Mutating a minibinder against an HMG box domain-containing protein

The target is an HMG box domain-containing protein from Euteleostomi.

Target sequence: MMRKDVNKPKGKTFAYAFFVQTCREEHRKKNPEQSVNFAEFSKKCSERWKALSAGDKKCFEDMAKADKVRYNREIEDYVPPKGFGKRGRKRKDPNAPKRHP

Starting binder sequence: SDDEEAEELIERLIDIKLEIIDTYLRAKNVDELRTVLRLLREFLRAVRELAKRIEDDDDGDEGIRIFLEFAIRMLKEVVKKLKKLRQ

The two are predicted to dock like this:
């Protein structure tokens, strides 16, 4: 599913993923001295997401939409590894000379 | 639509995630830890299904990564506890 091509743009981030990132940043700022209990943090983060109003969730959905634009722009410049439809895989040009096999 | 199905899967994953965490935090014996492992398998199957629905344009790689990191970390914790209880 995922490729190990370091030149490939980061994949899109969907709304919940943006929320989790925000939740981690807030927790780190408020608790700089405490170690993070992974299970407790994960529970708190998930519960907060489920408690958000639809309007507040839409804020993160808008972030995801903006990230889709970023991804689409970056993927236009991406050259995949051998074997995948290389960018510029001989676009059909009505006037292009034919390659002889 | 694939977008609506992906959103439903994400909400389902969050629900299963909460069940995994609650069960893990309360687990006191091997049987309860095995229940957590069963829930983790269900979670990973749902993550794979989500990945299939968003794979056409590599959509959601970072979001999938967040779910996978959760599952891997929880799996490691459960396995450690299981080994201690069985040995």
């Amino acid at each position: 599913m995922m490729r190990k091509d370091v030149n490939k743009p980061k994949g899109k981030t969907f709304a919940y993923a943006f929320f989790v990132q925000t939740c981690r940043e807030e927790h780190r700022k408020k608790n700089p001295e405490q170690s993070v209990n992974f299970a407790e943090f994960s529970k708190k983060c998930s519960e907060r997401w489920k408690a958000l109003s639809a309007g507040d969730k839409k804020c993160f959905e808008d972030m995801a939409k903006a990230d889709k634009v970023r991804y689409n722009r970056e993927i236009e410049d991406y050259v995949p590894p051998k074997g995948f439809g290389k960018r510029g895989r001989k676009r059909k040009d009505p006037n292009a000379p034919k390659r002889h096999p | 639509s694939d977008d609506e199905e992906a959103e439903e899967l994400i909400e389902r994953l969050i629900d299963i995630k909460l069940e995994i965490i609650d069960t893990y935090l309360r687990a006191k014996n091997v049987d309860e830890l095995r229940t957590v492992l069963r829930l983790l398998r269900e979670f990973l199957r749902a993550v794979r299904e989500l990945a299939k629905r968003i794979e056409d344009d590599d959509d959601g790689d970072e979001g999938i990564r967040i779910f996978l990191e959760f599952a891997i970390r929880m799996l490691k914790e459960v396995v450690k506890k299981l080994k201690k209880l069985r040995q």

All structures and binding effects here come from a computer model's assessment of the interface, not from measurement.

Step 1 makes the mutation K17S in the starting design, where binder Lys17 hydrogen-bonds to target Tyr16 and Ser46. The predicted effect is about neutral, and the starting design remains the current lead. The short serine loses both bonds and only grazes target Ser46, which suggests that these bonds contribute little overall.

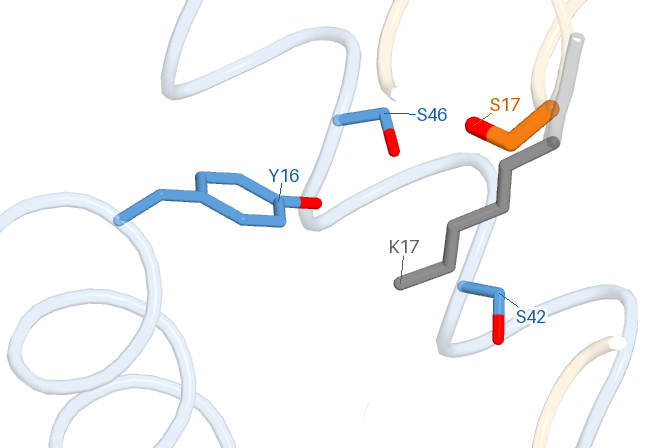
K17S near target Tyr16, Ser42 and Ser46, with the old side chain in gray, the new one in orange and target residues in blue. Throughout, dashed lines are the polar contacts of just the one model drawn; the discussion ignores those that don't recur across predictions.

Step 2 combines E11F and I14Y. Binder Glu11 hydrogen-bonds to target Trp49 and forms a salt bridge with Lys57, while binder Ile14 rests against target Tyr16, Trp49 and Lys50. The variant is a far poorer predicted binder and is dropped. It cannot be placed reliably on the target, so its contacts are unknown. Two aromatic rings may crowd the site, or the lost charge may matter.

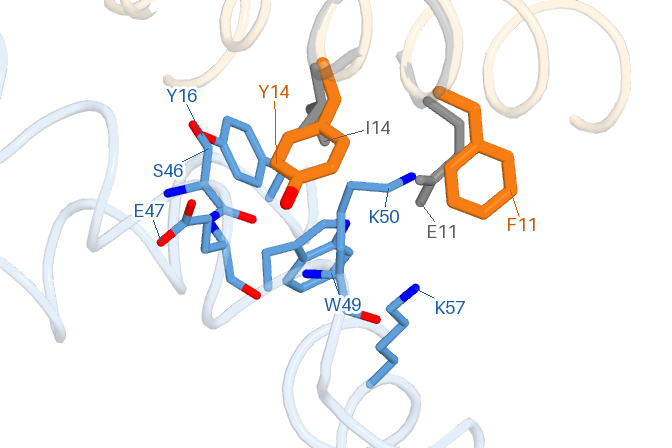
E11F and I14Y laid onto the earlier pose, near target Tyr16, Trp49, Lys50 and Lys57.

Step 3 tries I14M alone, replacing the same first-helix isoleucine that lies against target Tyr16, Trp49 and Lys50. The modelled interaction gets much weaker, so Ile14 stays. Methionine still reaches target Tyr16 and Trp49 but trades Lys50 for Ser46, and binder Glu11 loses its hydrogen bond and salt bridge. The compact, branched isoleucine probably fits this aromatic surface better than a longer, flexible chain.

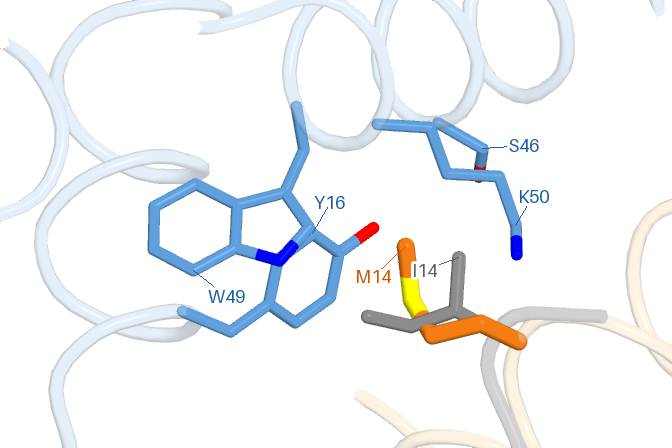
I14M among target Tyr16, Ser46, Trp49 and Lys50.

Step 4 introduces G63D in the binder's third helix, where Gly63 only brushes target Phe14 and Ala17. The predicted effect is positive, and this variant becomes the current lead. Asp63 lies against target Phe14 and hydrogen-bonds to its backbone. Binder Asp3 and Ala6 also meet that phenylalanine, and Asp3 pairs with target Lys12. Meanwhile, binder Glu11, Ile14 and Leu50 lose their contacts with target Lys57, Trp49 and Phe14, respectively. The aspartate likely anchors this target loop through a side-chain bond that glycine cannot offer.

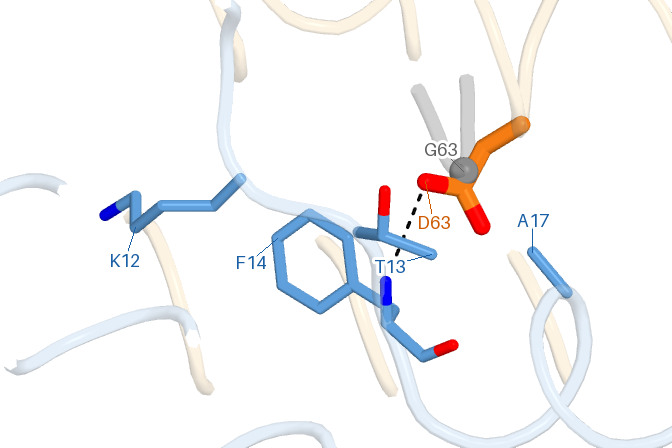
G63D beside target Lys12, Thr13, Phe14 and Ala17.

Step 5 makes D58Y in a binder loop, where Asp58 touches target Lys4 in the current lead. Predicted binding is essentially unchanged, and the mutation is not kept. Tyr58 finds no consistent partner, although binder Asp63 gains packing and a backbone hydrogen bond at target Ala17. The side chain at position 58 seems to matter little.

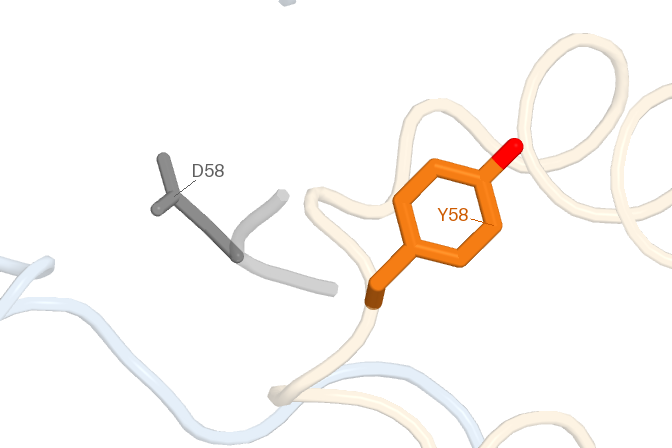
D58Y with the old binder laid onto the new pose and no target residue close enough to draw.

Step 6 pairs D59Y with F70I. Binder Asp59, in the loop, skims target Gly11, Lys12 and Tyr71, and binder Phe70, in the third helix, presses against target Phe38 and Ser42. The result is a poorer predicted binder, so neither mutation is retained. Tyr59 settles against target Lys12 and Phe14, while Ile70 keeps target Phe38 but loses Ser42. Removing the ring at 70 may cost more than the loop gains, though either mutation could be responsible.

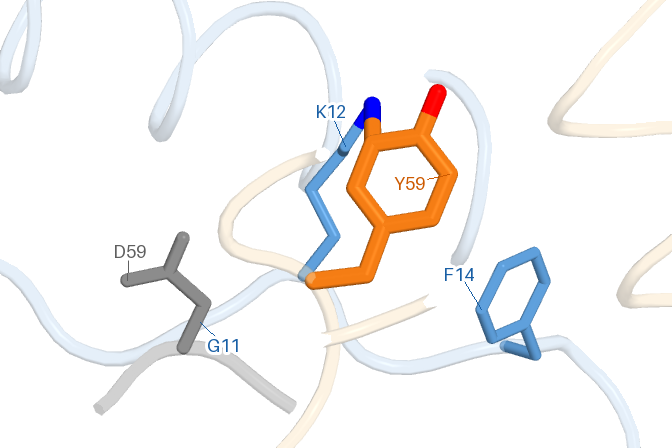
D59Y near target Gly11, Lys12 and Phe14, with the old binder laid onto the new pose.

Step 7 reverses the charge of the same lightly engaged binder aspartate with D59R. The modelled interaction stays about as strong, and the current lead stands. Arg59 hydrogen-bonds to the backbone of target Lys8, and binder Glu62 picks up target Thr13. A bond between two loops may barely repay the cost of ordering a long side chain.

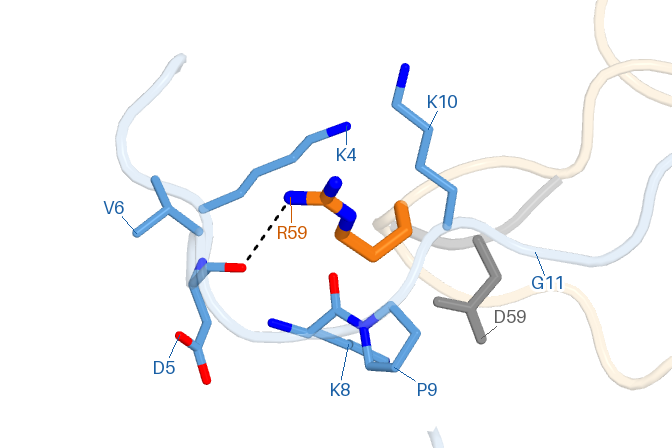
D59R alongside target residues including Lys4, Lys8, Pro9 and Gly11.

Step 8 brings I54L and D63M together. Binder Ile54, in the loop, and Asp63 both contact target Phe14, with Asp63 also bonding to its backbone. The predicted effect is negative, and the pair is discarded. Leu54 still touches target Phe14, and Met63 spreads across target Phe14, Tyr16 and Ala17, but the hydrogen bond is gone and binder Asp3 leaves the phenylalanine. Broader nonpolar contact may be a poor substitute for that bond, although I54L could share the blame.

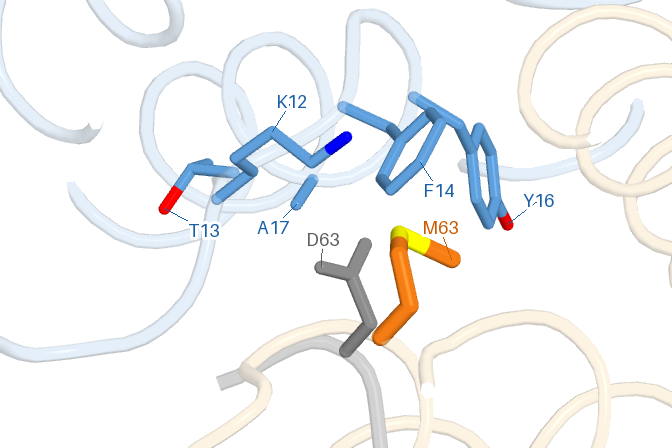
D63M near target Lys12, Thr13, Phe14, Tyr16 and Ala17.

Step 9 is A6I, enlarging a first-helix alanine that sits against target Phe14. The variant is neither a better nor a poorer predicted binder and is set aside. Ile6 holds the same contact. Among other shifts, binder Glu11 gains a salt bridge to target Lys50, binder Leu18 loses target Lys43 and Lys50, and binder Asp22 approaches the like-charged target Glu47. These gains and losses may cancel.

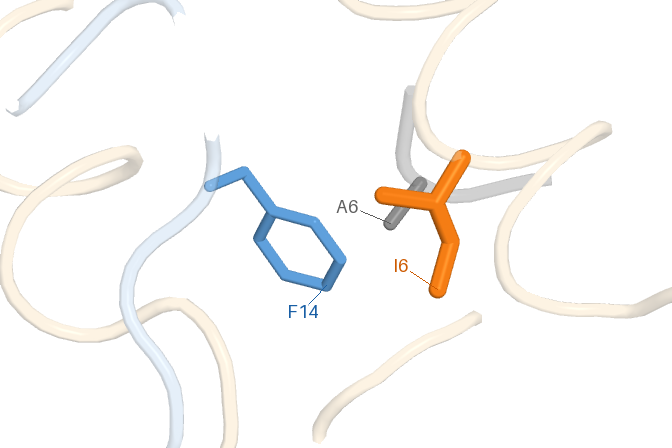
A6I next to target Phe14.

Step 10 combines D58G and D63P, replacing the binder aspartate that touches target Lys4 and the one that bonds to the backbone of target Phe14. The modelled interaction gets weaker, so both aspartates stay. Gly58 makes only glancing contact with target Tyr71, and Pro63 lies against target Phe14 without the hydrogen bond. That loss is a plausible cause, but glycine and proline also alter backbone flexibility, and their effects are not separated here.

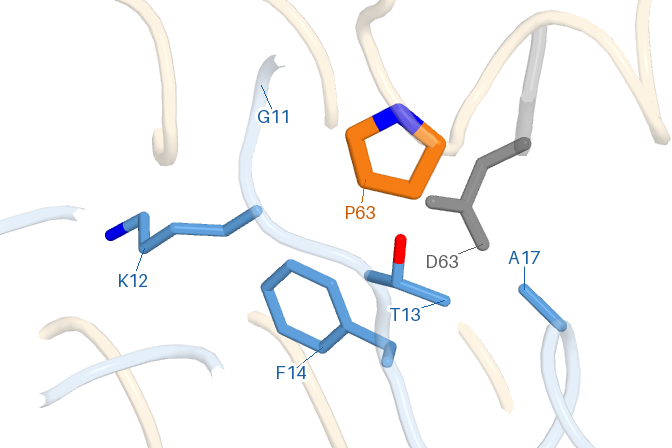
D63P near target Gly11, Lys12, Thr13, Phe14 and Ala17.

Step 11 makes D15N and E62K. Binder Asp15, in the first helix, forms a salt bridge with target Lys50, and binder Glu62, in the third, hydrogen-bonds to target Gln21. The predicted effect is strongly negative, and the current lead is unchanged. No dependable pose emerges from which to read new contacts. Both mutations make the binder less negative, which probably suits this lysine-rich target poorly.

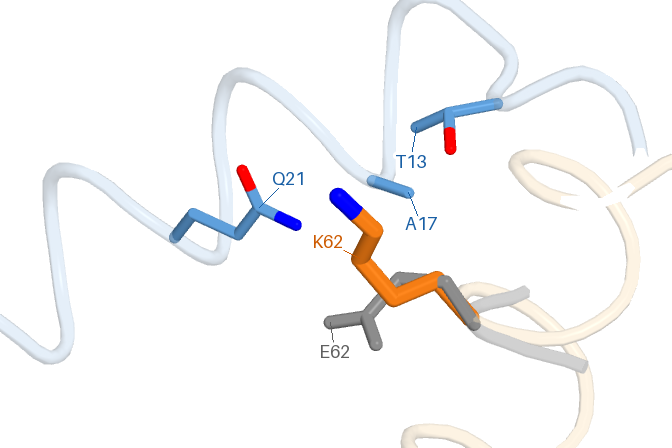
E62K laid onto the earlier pose, near target Thr13, Ala17 and Gln21.

Step 12 joins I14M with E69D. In the current lead, binder Ile14 contacts target Tyr16 and Lys50, and binder Glu69 pairs with target Arg24. This is a much poorer predicted binder and is not carried forward. Asp69 preserves the salt bridge, while Met14 again exchanges target Lys50 for Ser46. Binder Glu7 also loses target Phe14, and binder Lys17 its bond to target Ser46. Given step 3, the fit of the methionine is the likelier cause.

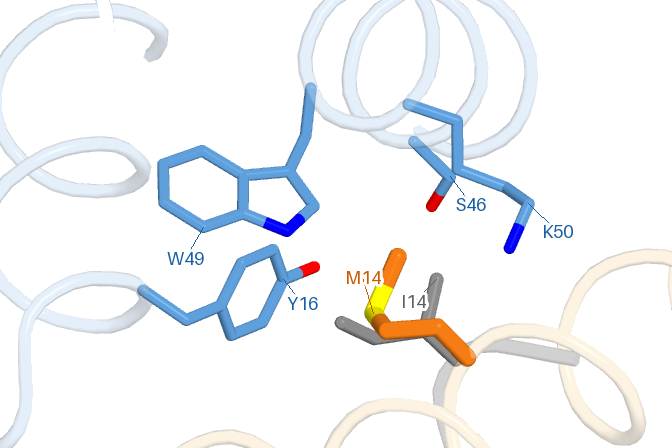
I14M with target Tyr16, Ser46, Trp49 and Lys50.

Step 13 tests L18I in the first helix, where binder Leu18 spans target Lys43, Ser46 and Lys50. There is little predicted effect, and the leucine stays. Ile18 retains only target Ser46, but binder Glu11 gains a salt bridge to target Lys50 and binder Ile14 regains target Trp49. These may offset both the lost packing and a closer approach of binder Asp22 to target Glu47.

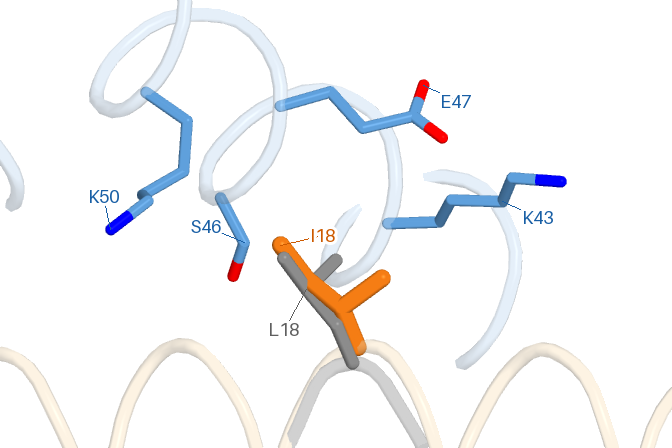
L18I facing target Lys43, Ser46, Glu47 and Lys50.

Step 14 applies K17S to the current lead, in which binder Lys17 hydrogen-bonds to target Tyr16, Ser42 and Ser46. The strength of the modelled interaction hardly moves, and the mutation is not adopted. Ser17 is left with a faint contact to target Ser46. The lysine's bonds may do little more than replace those it would make with water.

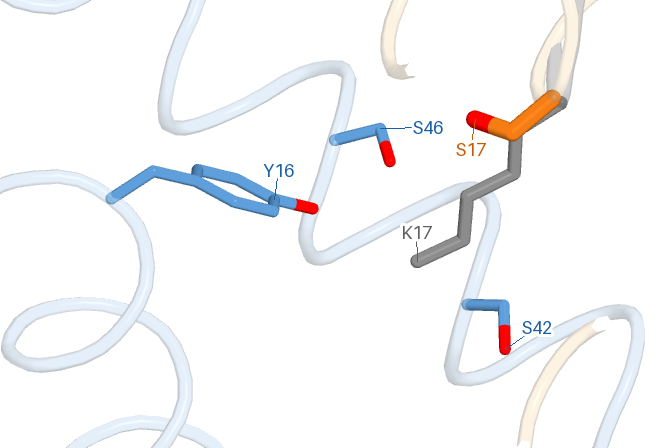
K17S beside target Tyr16, Ser42 and Ser46.

Step 15 makes D63A alone, trimming the binder side chain that contacts target Phe14 and bonds to its backbone. The modelled interaction becomes far weaker, and Asp63 is kept. The variant has no trustworthy placement on the target. This single mutation supports a role for the carboxylate, although the lost bond may not explain the whole drop, since the starting design docks with glycine here.

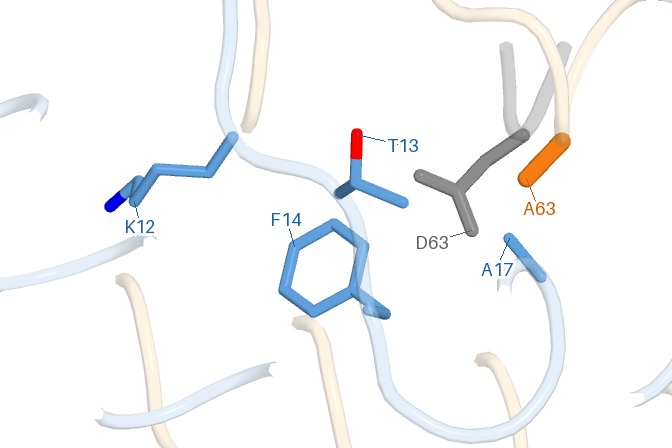
D63A with target Lys12, Thr13, Phe14 and Ala17.

Step 16 pairs D2E and L25Y in the first helix. Binder Asp2 has no lasting target contact, and binder Leu25 only just reaches target Ala39 and Lys43. The variant is a comparable predicted binder and does not replace the current lead. Glu2 remains unengaged, while Tyr25 hydrogen-bonds to target Asn37 and covers Ala39. Binder Ile21 and Tyr24 lose that alanine, so the tyrosine seems to redistribute contact more than add to it.

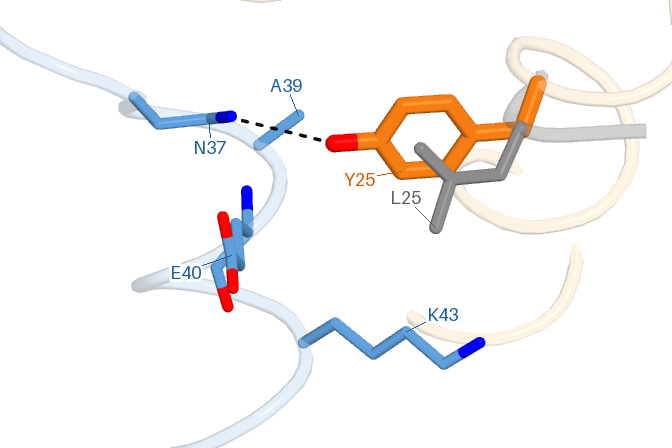
L25Y near target Asn37, Ala39, Glu40 and Lys43.

Step 17 makes L18Y, at the binder leucine lying across target Lys43, Ser46 and Lys50. The predicted effect is negative, and the mutation is dropped. Tyr18 keeps target Lys43 and hydrogen-bonds to Glu47 but gives up Ser46 and Lys50, and binder Lys17 loses its bond to target Ser46. Since isoleucine also sheds contacts here without penalty, the ring's bulk or its move away from target Ser46 is the more likely problem.

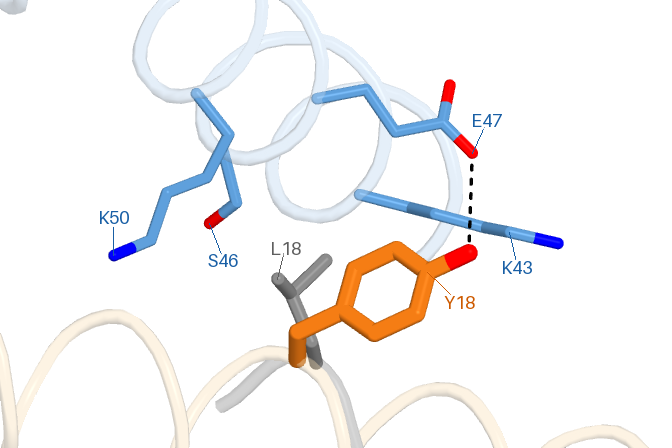
L18Y facing target Lys43, Ser46, Glu47 and Lys50.

Step 18 combines I21L and D57A. Binder Ile21, in the first helix, sits against target Ala39, Ser42 and Lys43, while binder Asp57, in the loop, has no stable partner. The variant is a better predicted binder and becomes the current lead. Leu21 touches the same target residues, and Ala57 grazes target Lys8. Binder Glu11 gains a salt bridge to target Lys50 and binder Glu62 meets target Thr13, while binder Leu18 and Phe70 lose target Lys50 and Ser42, respectively. Leucine may suit the helix better, or alanine may let the loop settle differently, but the contacts do not show which mutation helps.

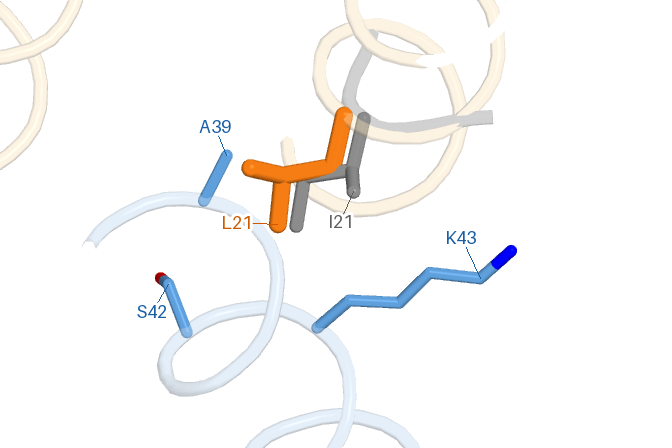
I21L against target Ala39, Ser42 and Lys43.

The best design overall is the one from step 18, carrying I21L, D57A and G63D. It is a far better predicted binder than the starting design, and its interface is modelled with confidence.

Final binder sequence: SDDEEAEELIERLIDIKLEILDTYLRAKNVDELRTVLRLLREFLRAVRELAKRIEDADDGDEDIRIFLEFAIRMLKEVVKKLKKLRQ

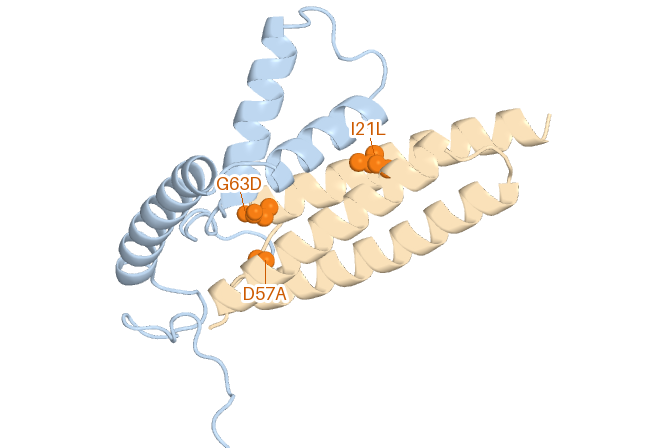
The final complex, with the target in pale blue, the binder in pale orange and the side chains changed by I21L, D57A and G63D as orange spheres.

The predictions favor a binder that holds the target's Phe14 loop with both a backbone hydrogen bond and surrounding packing. Aspartate at binder position 63 supplies the bond, while binder Asp3, Ala6, Glu7, Ile10 and Ile54 gather around the phenylalanine. Alanine at 63 is strongly disfavored, and methionine and proline each fare worse as part of a double mutation.

Along the binder's first helix, the predictions favor aliphatic side chains of the right shape: isoleucine at 14 against target Tyr16, Trp49 and Lys50, leucine or isoleucine at 18 over target Ser46, and leucine at 21, tested only together with D57A. Methionine at 14 and tyrosine at 18 are best avoided, as is the aromatic pair at 11 and 14. On the third helix, binder Phe70, Arg73 and Met74 cover target Phe38, and keeping the ring at 70 is the cautious choice.

The favored design also places acidic side chains opposite the target's basic ones: binder Asp3 with target Lys12 and Lys68, binder Glu11 and Asp15 with target Lys50, binder Asp22 with target Lys43, and binder Glu69 with target Arg24. Neutralizing position 15 while reversing the charge at 62 is predicted to be very costly, whereas the loop aspartates at 58 and 59 can each be replaced with little effect. Binder positions 2, 6, 17 and 25 also tolerate the mutations tried, so a contact gained or lost there need not change predicted binding.